# Reading an antibody interface on RepC

The surface we are looking at belongs to RepC, a replication initiation protein from Acetobacteraceae. Our antibody Fv covers a patch of helices and loops, where charged side chains surround hydrophobic ones and stretches of backbone lie exposed.

Here is the target: MTLTSPLRGFKAGPNFLLQLVPDLRDLCASSRPHEAELIEAVEMLTGSLGISSHAWRQACNVMGRYEAAVAVCVISAKSRKGKVRSAGGLLRAMIERHLDGTLALDRTLYGLASDLSTDRTYH

And here is the starting antibody: VH: QVQLVESGGVVVQPGGSLRLSCAASGFTFSDKYMHWVRQAPGKGLEWVSLIIPDGAGTHYSDSVKGRFTISRDNSKNSLYLQMNSLRTEDTALYYCAKESRSDFVLGPPDAWGQGTLVTVSS VL: QSVLTQPPSASGTPGQRVTISCSGSSANIGSRAVNWYQHLPGTAPKLLIYSNNKRPSGVPDRFSGSKSGTSASLAISGLQSEDEADYYCAAYDSNYRWVFGGGTKLTVL

Predicted starting complex, target first:
Amino acid sequence: MTLTSPLRGFKAGPNFLLQLVPDLRDLCASSRPHEAELIEAVEMLTGSLGISSHAWRQACNVMGRYEAAVAVCVISAKSRKGKVRSAGGLLRAMIERHLDGTLALDRTLYGLASDLSTDRTYH
Amino acid sequence: QVQLVESGGVVVQPGGSLRLSCAASGFTFSDKYMHWVRQAPGKGLEWVSLIIPDGAGTHYSDSVKGRFTISRDNSKNSLYLQMNSLRTEDTALYYCAKESRSDFVLGPPDAWGQGTLVTVSS
Amino acid sequence: QSVLTQPPSASGTPGQRVTISCSGSSANIGSRAVNWYQHLPGTAPKLLIYSNNKRPSGVPDRFSGSKSGTSASLAISGLQSEDEADYYCAAYDSNYRWVFGGGTKLTVL
Repeated sequence: MTLTSPLRGFKAGPNFLLQLVPDLRDLCASSRPHEAELIEAVEMLTGSLGISSHAWRQACNVMGRYEAAVAVCVISAKSRKGKVRSAGGLLRAMIERHLDGTLALDRTLYGLASDLSTDRTYH
Repeated sequence: QVQLVESGGVVVQPGGSLRLSCAASGFTFSDKYMHWVRQAPGKGLEWVSLIIPDGAGTHYSDSVKGRFTISRDNSKNSLYLQMNSLRTEDTALYYCAKESRSDFVLGPPDAWGQGTLVTVSS
Repeated sequence: QSVLTQPPSASGTPGQRVTISCSGSSANIGSRAVNWYQHLPGTAPKLLIYSNNKRPSGVPDRFSGSKSGTSASLAISGLQSEDEADYYCAAYDSNYRWVFGGGTKLTVL
């Protein structure tokens, strides 16, 4: 059984993620980080979100390392808007939805991308 | 209590146009994916179209693409289907349906209206 | 015709177990959850199974779902006369479109 990427072709590149979660910029040494550096920065971000190392590793194993990083960025963006009660709980729910074929981060990311275009608070 | 009430189904001639409406209540309409589904006489369920919560994204079945337009007005809790260039094979009971939504979860349509009948006939 | 293939009919007697198959592809139920609907004449379709094998509140546990690869199955145990209905499998596909199976008319003998 081939697992389907939760991004389904949405191009969530490093620059998009830095716009979505500005706090990542302080966690990256490079001004234009590659995927590997961004993944490491997101792993550090999990601590401030209260996401356990176990949950992070499980997400990486289940959906892929970059895809897990995108999932955590989504959680971070939603948490800043006050829409997340438990970041770790939300990540575990995303893992379960990936395993049963119902995870669709691309749908969430299209909405967040639209919010970035109309909300000029990010620089 | 979730309610979806379709209206606007009438008899119309081939080549004509018709706009269906669906009034929603009992849930937060503005954050739900919404669908139109139809059933022609003696046939099975056929998905027609969906629209995302903010109205900017739409998808259509190949059988209606280019002829039908789905839209929504979140301030009125209303979903619409504009049907142009109607054909006899568009004769069906048209249902409005909502997804059991989460931002990151594909939920199936979990609540449906009773439908509005469209008849395309000479 | 239908992207998801179901037998057009099925039958059983009260108390027996009946299964209804649904065959798709990697573009739909091979990568996405399968769902099942019960459609009784004169009513709106009712969600019976979601996320492959989960039941909404109010659906009896004699209804169960399973999926293996690109095939899925709805099982109804302890068949009752009120189970006579049309049954549809359904899922999203890889192009963000919803698809239904052709439907199975279940007759309770």

Numbering runs sequentially along each chain. All structures and binding outcomes here are computed, not measured. We compare each candidate with the baseline, the best design so far.

## 1. Heavy-chain position 106

For the heavy-chain L106P variant, predicted affinity declines sharply. This CDR-H3 leucine rests against target T102 and A104 and forms a backbone hydrogen bond with T102. The variant has no reliable placement, so we can only infer that proline, rigid and lacking an amide hydrogen, disturbs that pairing.

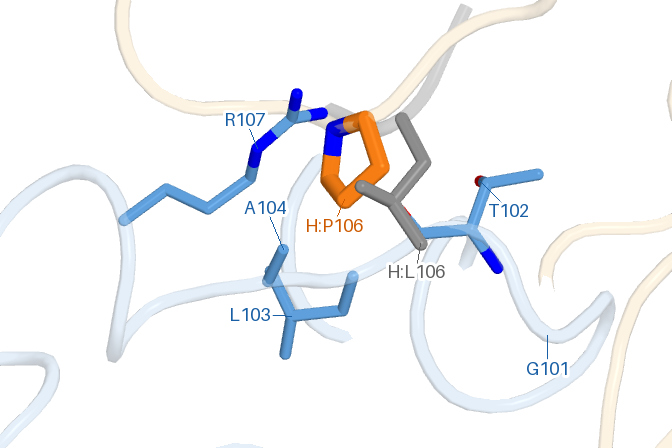
Heavy-chain L106P, laid onto the earlier pose near target T102 and A104, with the old side chain gray, the new one orange and target residues blue. In every panel, a dashed line is a polar contact in that particular model; the discussion ignores those that don't recur across predictions.

## 2. CDR-H3 and CDR-L1

As for heavy-chain R101G+V105T with light-chain R32Y, the binder ends up binding better in the prediction. Light-chain R32 sat beside target R8, positive against positive; tyrosine removes that pairing and touches target T4. Heavy-chain 101 has no stable contact either way, and 105 stays against target R97. Relieved repulsion is plausible, though no replacement is isolated. All three enter the baseline.

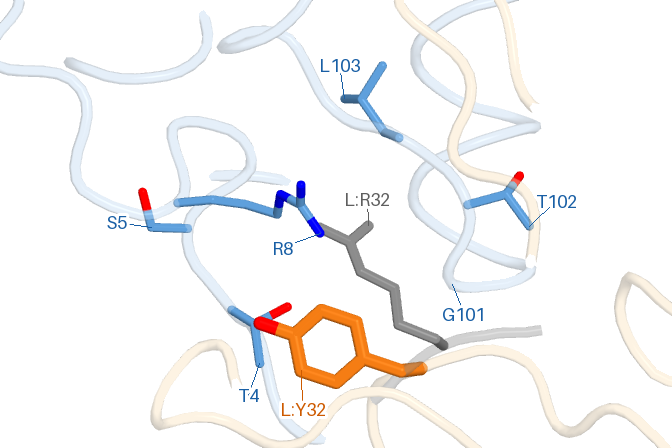
Light-chain R32Y near target T4 and R8.

## 3. CDR-H2, CDR-H3 and CDR-L1

If we apply heavy-chain I52N+L106R with light-chain A33G, the binder is expected to bind far less strongly. In the baseline, these positions touch target Y110, the T102 region and the G101 backbone, respectively. The variant finds no convincing pose, so we cannot assign blame.

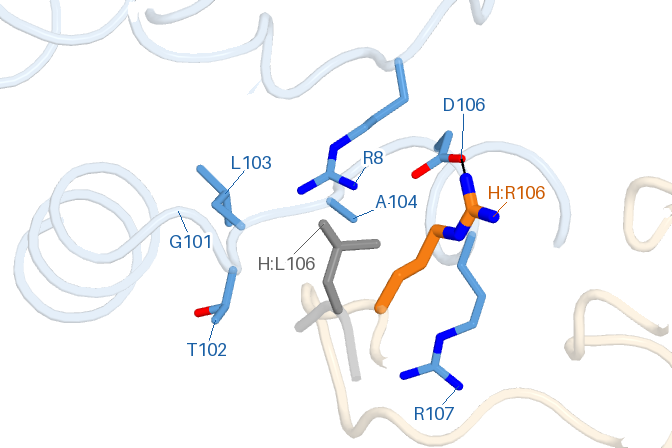
Heavy-chain L106R near target R8, T102 and D106.

## 4. Heavy-chain position 106

Swapping in heavy-chain L106R alone leaves an about equally good predicted binder. Arginine keeps the backbone bond to target T102 and gains a salt bridge with target D106. However, it sits near target R8, and heavy-chain E99 loses its bridge to target R107. Gains and losses may cancel, and the baseline stays.

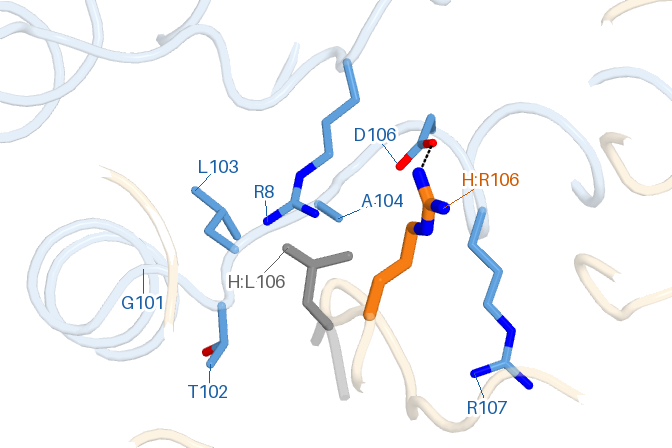
Heavy-chain L106R among target R8, D106 and R107.

## 5. Light-chain position 33

The predicted effect of light-chain A33N on binding is strongly negative. This CDR-L1 alanine pairs backbone to backbone with target G101, and the variant cannot be placed with confidence. With the glycine in candidate 3, this hints that alanine's size and backbone preferences suit the spot.

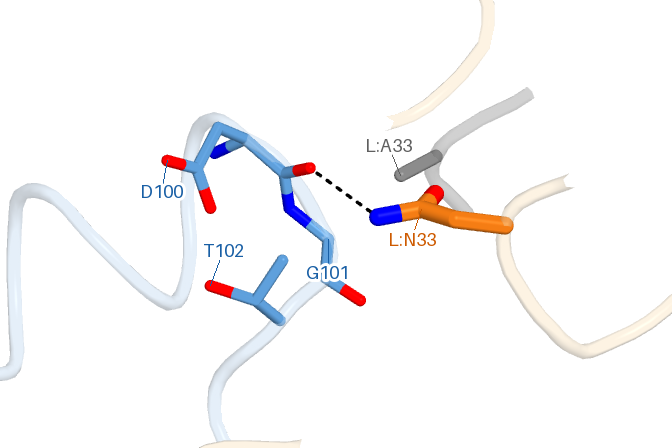
Light-chain A33N beside target D100, G101 and T102.

## 6. Heavy-chain position 109

For the heavy-chain P109L variant, computed affinity improves. Neither residue holds a contact with RepC, yet heavy-chain Y33 and the T105 backbone gain hydrogen bonds to target R107, and heavy-chain L106 now leans on it. Contacts with target Y110 and T4 are lost elsewhere. Removing proline may let CDR-H3 settle around R107. We carry it forward.

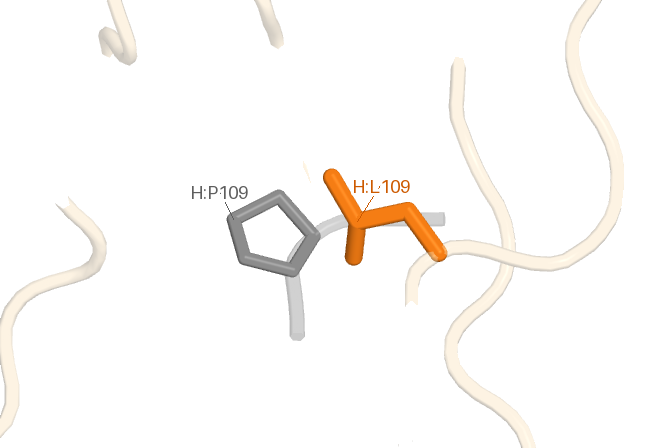
Heavy-chain P109L, with no target residue close enough to draw.

## 7. Heavy-chain position 106

As for heavy-chain L106R on this baseline, the binder ends up binding far worse in the model. The backbone bond to target T102 survives, but arginine now lies near target R107 without bridging to target D106. Heavy-chain Y33 also loses its hydrogen bond to R107. Unlike in candidate 4, the added charge appears uncompensated.

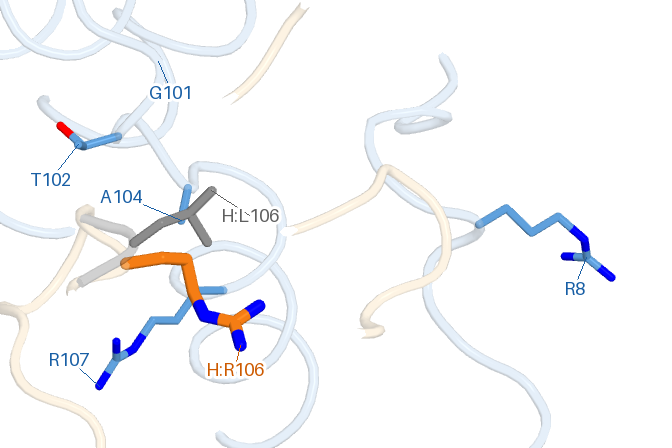
Heavy-chain L106R near target T102, A104 and R107.

## 8. CDR-H3 and CDR-L1

With heavy-chain D103Y+L106Q and light-chain S31N, the binder is predicted to bind less strongly. Tyrosine trades a salt bridge to target K78 for contact with K78 and T108. Glutamine hydrogen-bonds to target R8, while asparagine gives up serine's bond to target T4. The pose moves, and light-chain bonds to target D100 and G101 disappear. We cannot separate these costs.

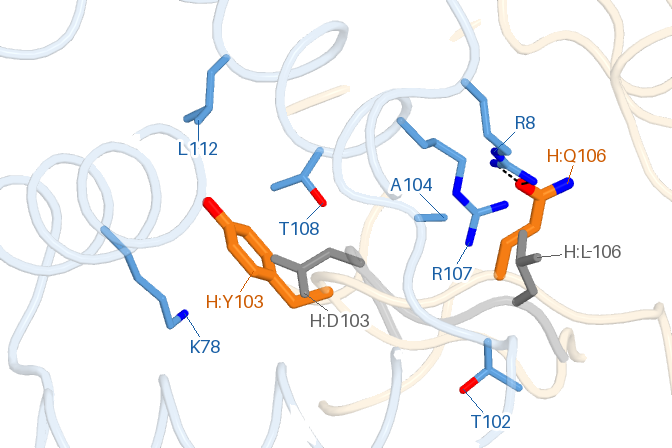
Heavy-chain D103Y+L106Q near target R8, K78 and T108.

## 9. CDR-H3, CDR-L1 and CDR-L3

Swapping in heavy-chain D103E with light-chain Y32F+Y92F leaves a weaker predicted binder. Glutamate preserves the bridge to target K78, and light-chain F32 still meets target R8. Light-chain F92, lacking the hydroxyl, loses a hydrogen bond to target R107. That is a plausible cost, though not an isolated one.

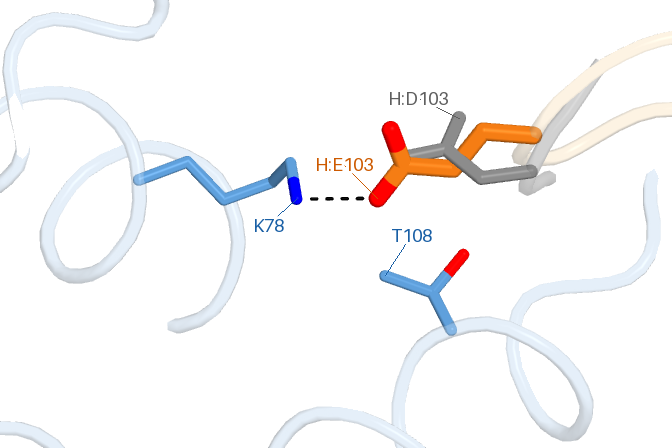
Heavy-chain D103E beside target K78 and T108.

## 10. Heavy-chain positions 105, 106 and 109

The modelled effect of heavy-chain T105V+L106P+L109P is strongly negative. Valine loses threonine's hydrogen bonds to target R97 and R107, P106 loses the backbone bond to target T102, and P109 undoes an earlier gain. The antibody shifts, and its light chain gives up bonds to target D100 and G101. The result echoes candidate 1, though all three replacements may contribute.

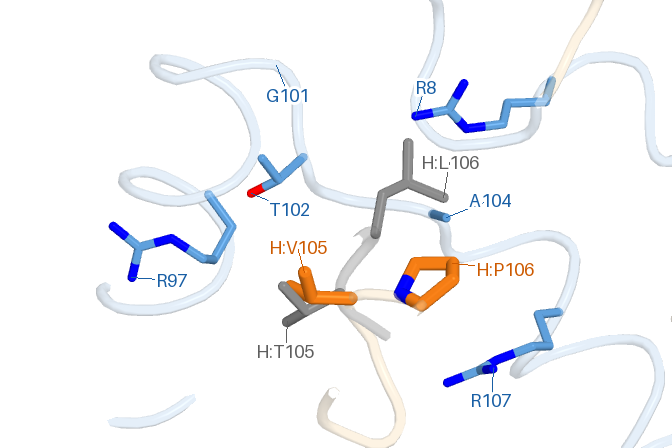
Heavy-chain T105V+L106P near target R97, T102 and R107.

## 11. CDR-H3, CDR-L2 and CDR-L3

For the variant combining heavy-chain F104D with light-chain N52I+Y96A, predicted affinity falls steeply. Aspartate bridges to target R97 but abandons the hydrophobic patch of target L90, M94 and L103. The light-chain replacements remove hydrogen bonds to the backbone of target D100, G9 and F10. The new bridge apparently cannot repay these combined losses.

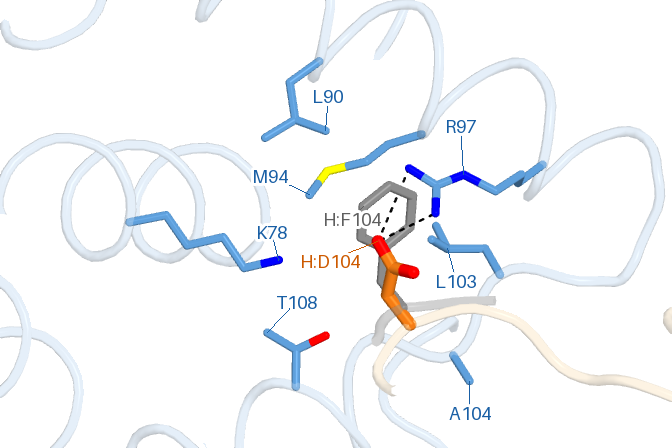
Heavy-chain F104D facing target L90, M94 and R97.

## 12. Heavy-chain position 99

As for heavy-chain E99Y, the binder ends up binding far worse by computation. Glutamate forms a salt bridge with target R107, whereas tyrosine makes no lasting contact. Heavy-chain T105 and L106 also let go of R107, suggesting that the acid helps organize CDR-H3 around this arginine.

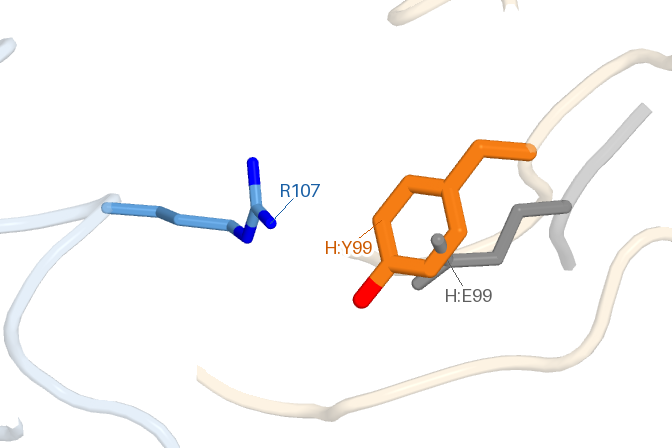
Heavy-chain E99Y near target R107.

## 13. CDR-H3 and CDR-L2

If we apply heavy-chain D103K+F104Y with light-chain K54I, the binder is expected to bind much less strongly. Lysine puts a positive charge beside target K78, where aspartate had a salt bridge. Tyrosine keeps target L90 and M94 and hydrogen-bonds to K78, but leaves target R97 and L103. Isoleucine loses a glancing contact with target D100. Charge reversal is a likely contributor.

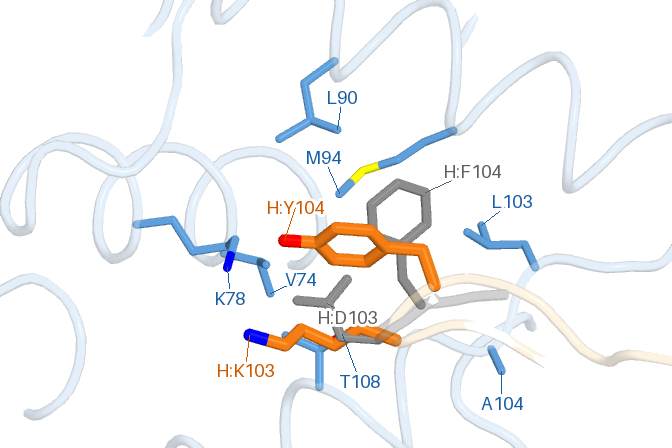
Heavy-chain D103K+F104Y near target K78, L90 and M94.

## 14. Heavy-chain position 103

Swapping in heavy-chain D103R leaves a weaker predicted binder. The bridge to target K78 gives way to like charges near target K78 and K83. A new backbone hydrogen bond to target T108 seems too little to compensate.

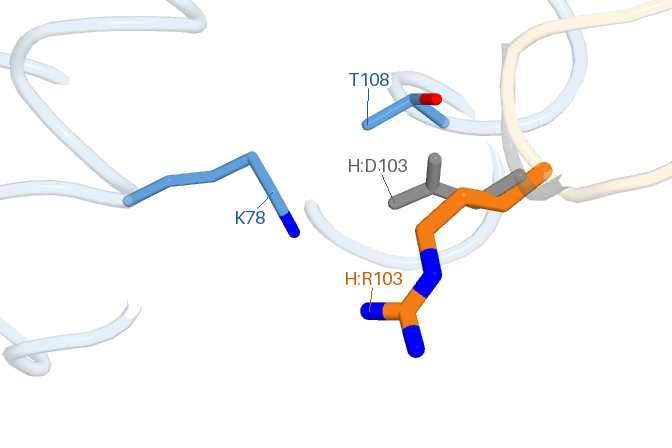
Heavy-chain D103R beside target K78 and T108.

## 15. Heavy-chain position 103

The computed effect of heavy-chain D103Q on binding is negative. Neutral glutamine gains backbone bonding with target T108 but loses the bridge to target K78. Since it brings no repulsion, the acid itself seems valuable.

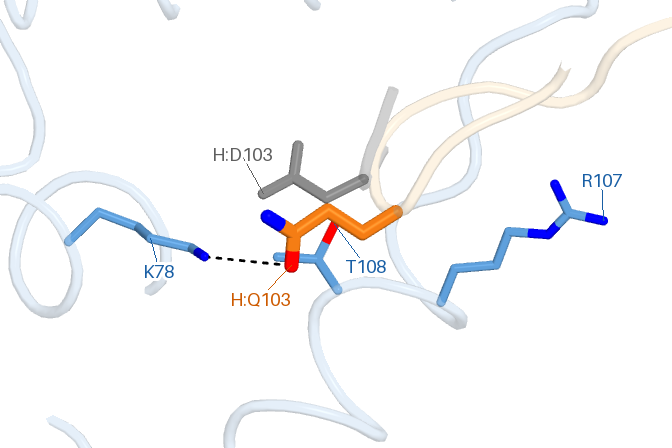
Heavy-chain D103Q near target K78, R107 and T108.

## 16. CDR-H2, CDR-H3 and CDR-L3

For the variant combining heavy-chain I52N+L106R with light-chain Y96R, predicted affinity improves. Both arginines bridge to target D106. Light-chain R96 also trades tyrosine's bonds to the target G9 and F10 backbone for bonds to target Y122 and the R8 backbone. Heavy-chain R106 keeps its backbone bond to target T102, though it lies near target R8 and R107. Heavy-chain N52 only grazes target Y110.

Because L106R alone was unfavorable on this baseline, its partners seem to matter, perhaps by helping engage D106. We keep all three.

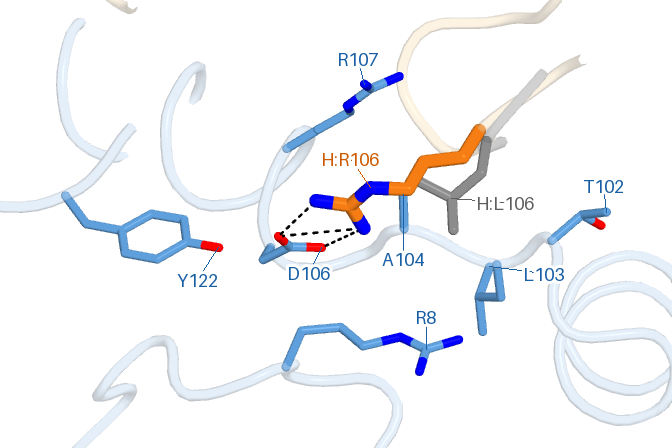
Heavy-chain L106R among target R8, D106, R107 and Y122.

## What this surface asks for

That candidate is our best, predicted to bind far better than the start. It carries heavy-chain I52N+R101G+V105T+L106R+P109L and light-chain R32Y+Y96R.

Its sequence is: VH: QVQLVESGGVVVQPGGSLRLSCAASGFTFSDKYMHWVRQAPGKGLEWVSLINPDGAGTHYSDSVKGRFTISRDNSKNSLYLQMNSLRTEDTALYYCAKESGSDFTRGPLDAWGQGTLVTVSS VL: QSVLTQPPSASGTPGQRVTISCSGSSANIGSYAVNWYQHLPGTAPKLLIYSNNKRPSGVPDRFSGSKSGTSASLAISGLQSEDEADYYCAAYDSNRRWVFGGGTKLTVL

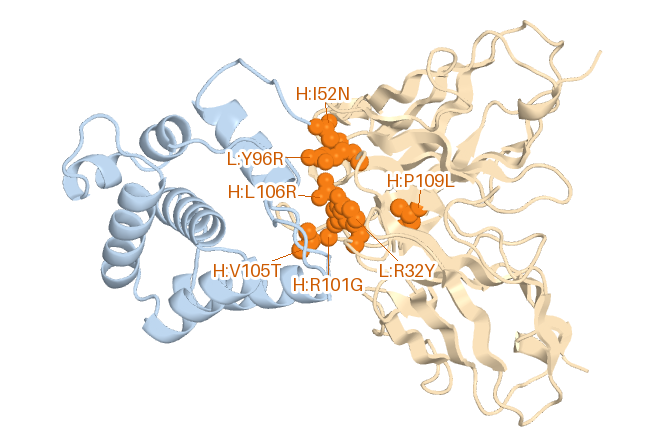
The final complex, with the target pale blue, the binder pale orange and side chains that differ from the start as orange spheres.

The predictions favor acids at heavy-chain 99 and 103, facing target R107 and K78, and phenylalanine at heavy-chain 104, against target L90 and M94. Tyrosines at heavy-chain 33 and light-chain 92 add hydrogen bonds to R107, and leucine at heavy-chain 109 seems to help indirectly. Heavy-chain 106 and light-chain A33 pair with the target backbone at T102 and G101, while light-chain N52 bonds to that of D100.

Arginine at heavy-chain 106 is favored only in the combination with heavy-chain N52 and light-chain R96, where both arginines reach target D106. The predictions argue against proline at heavy-chain 106, asparagine at light-chain 33, giving up either acid, and placing positive charge beside RepC's basic residues without an acidic partner.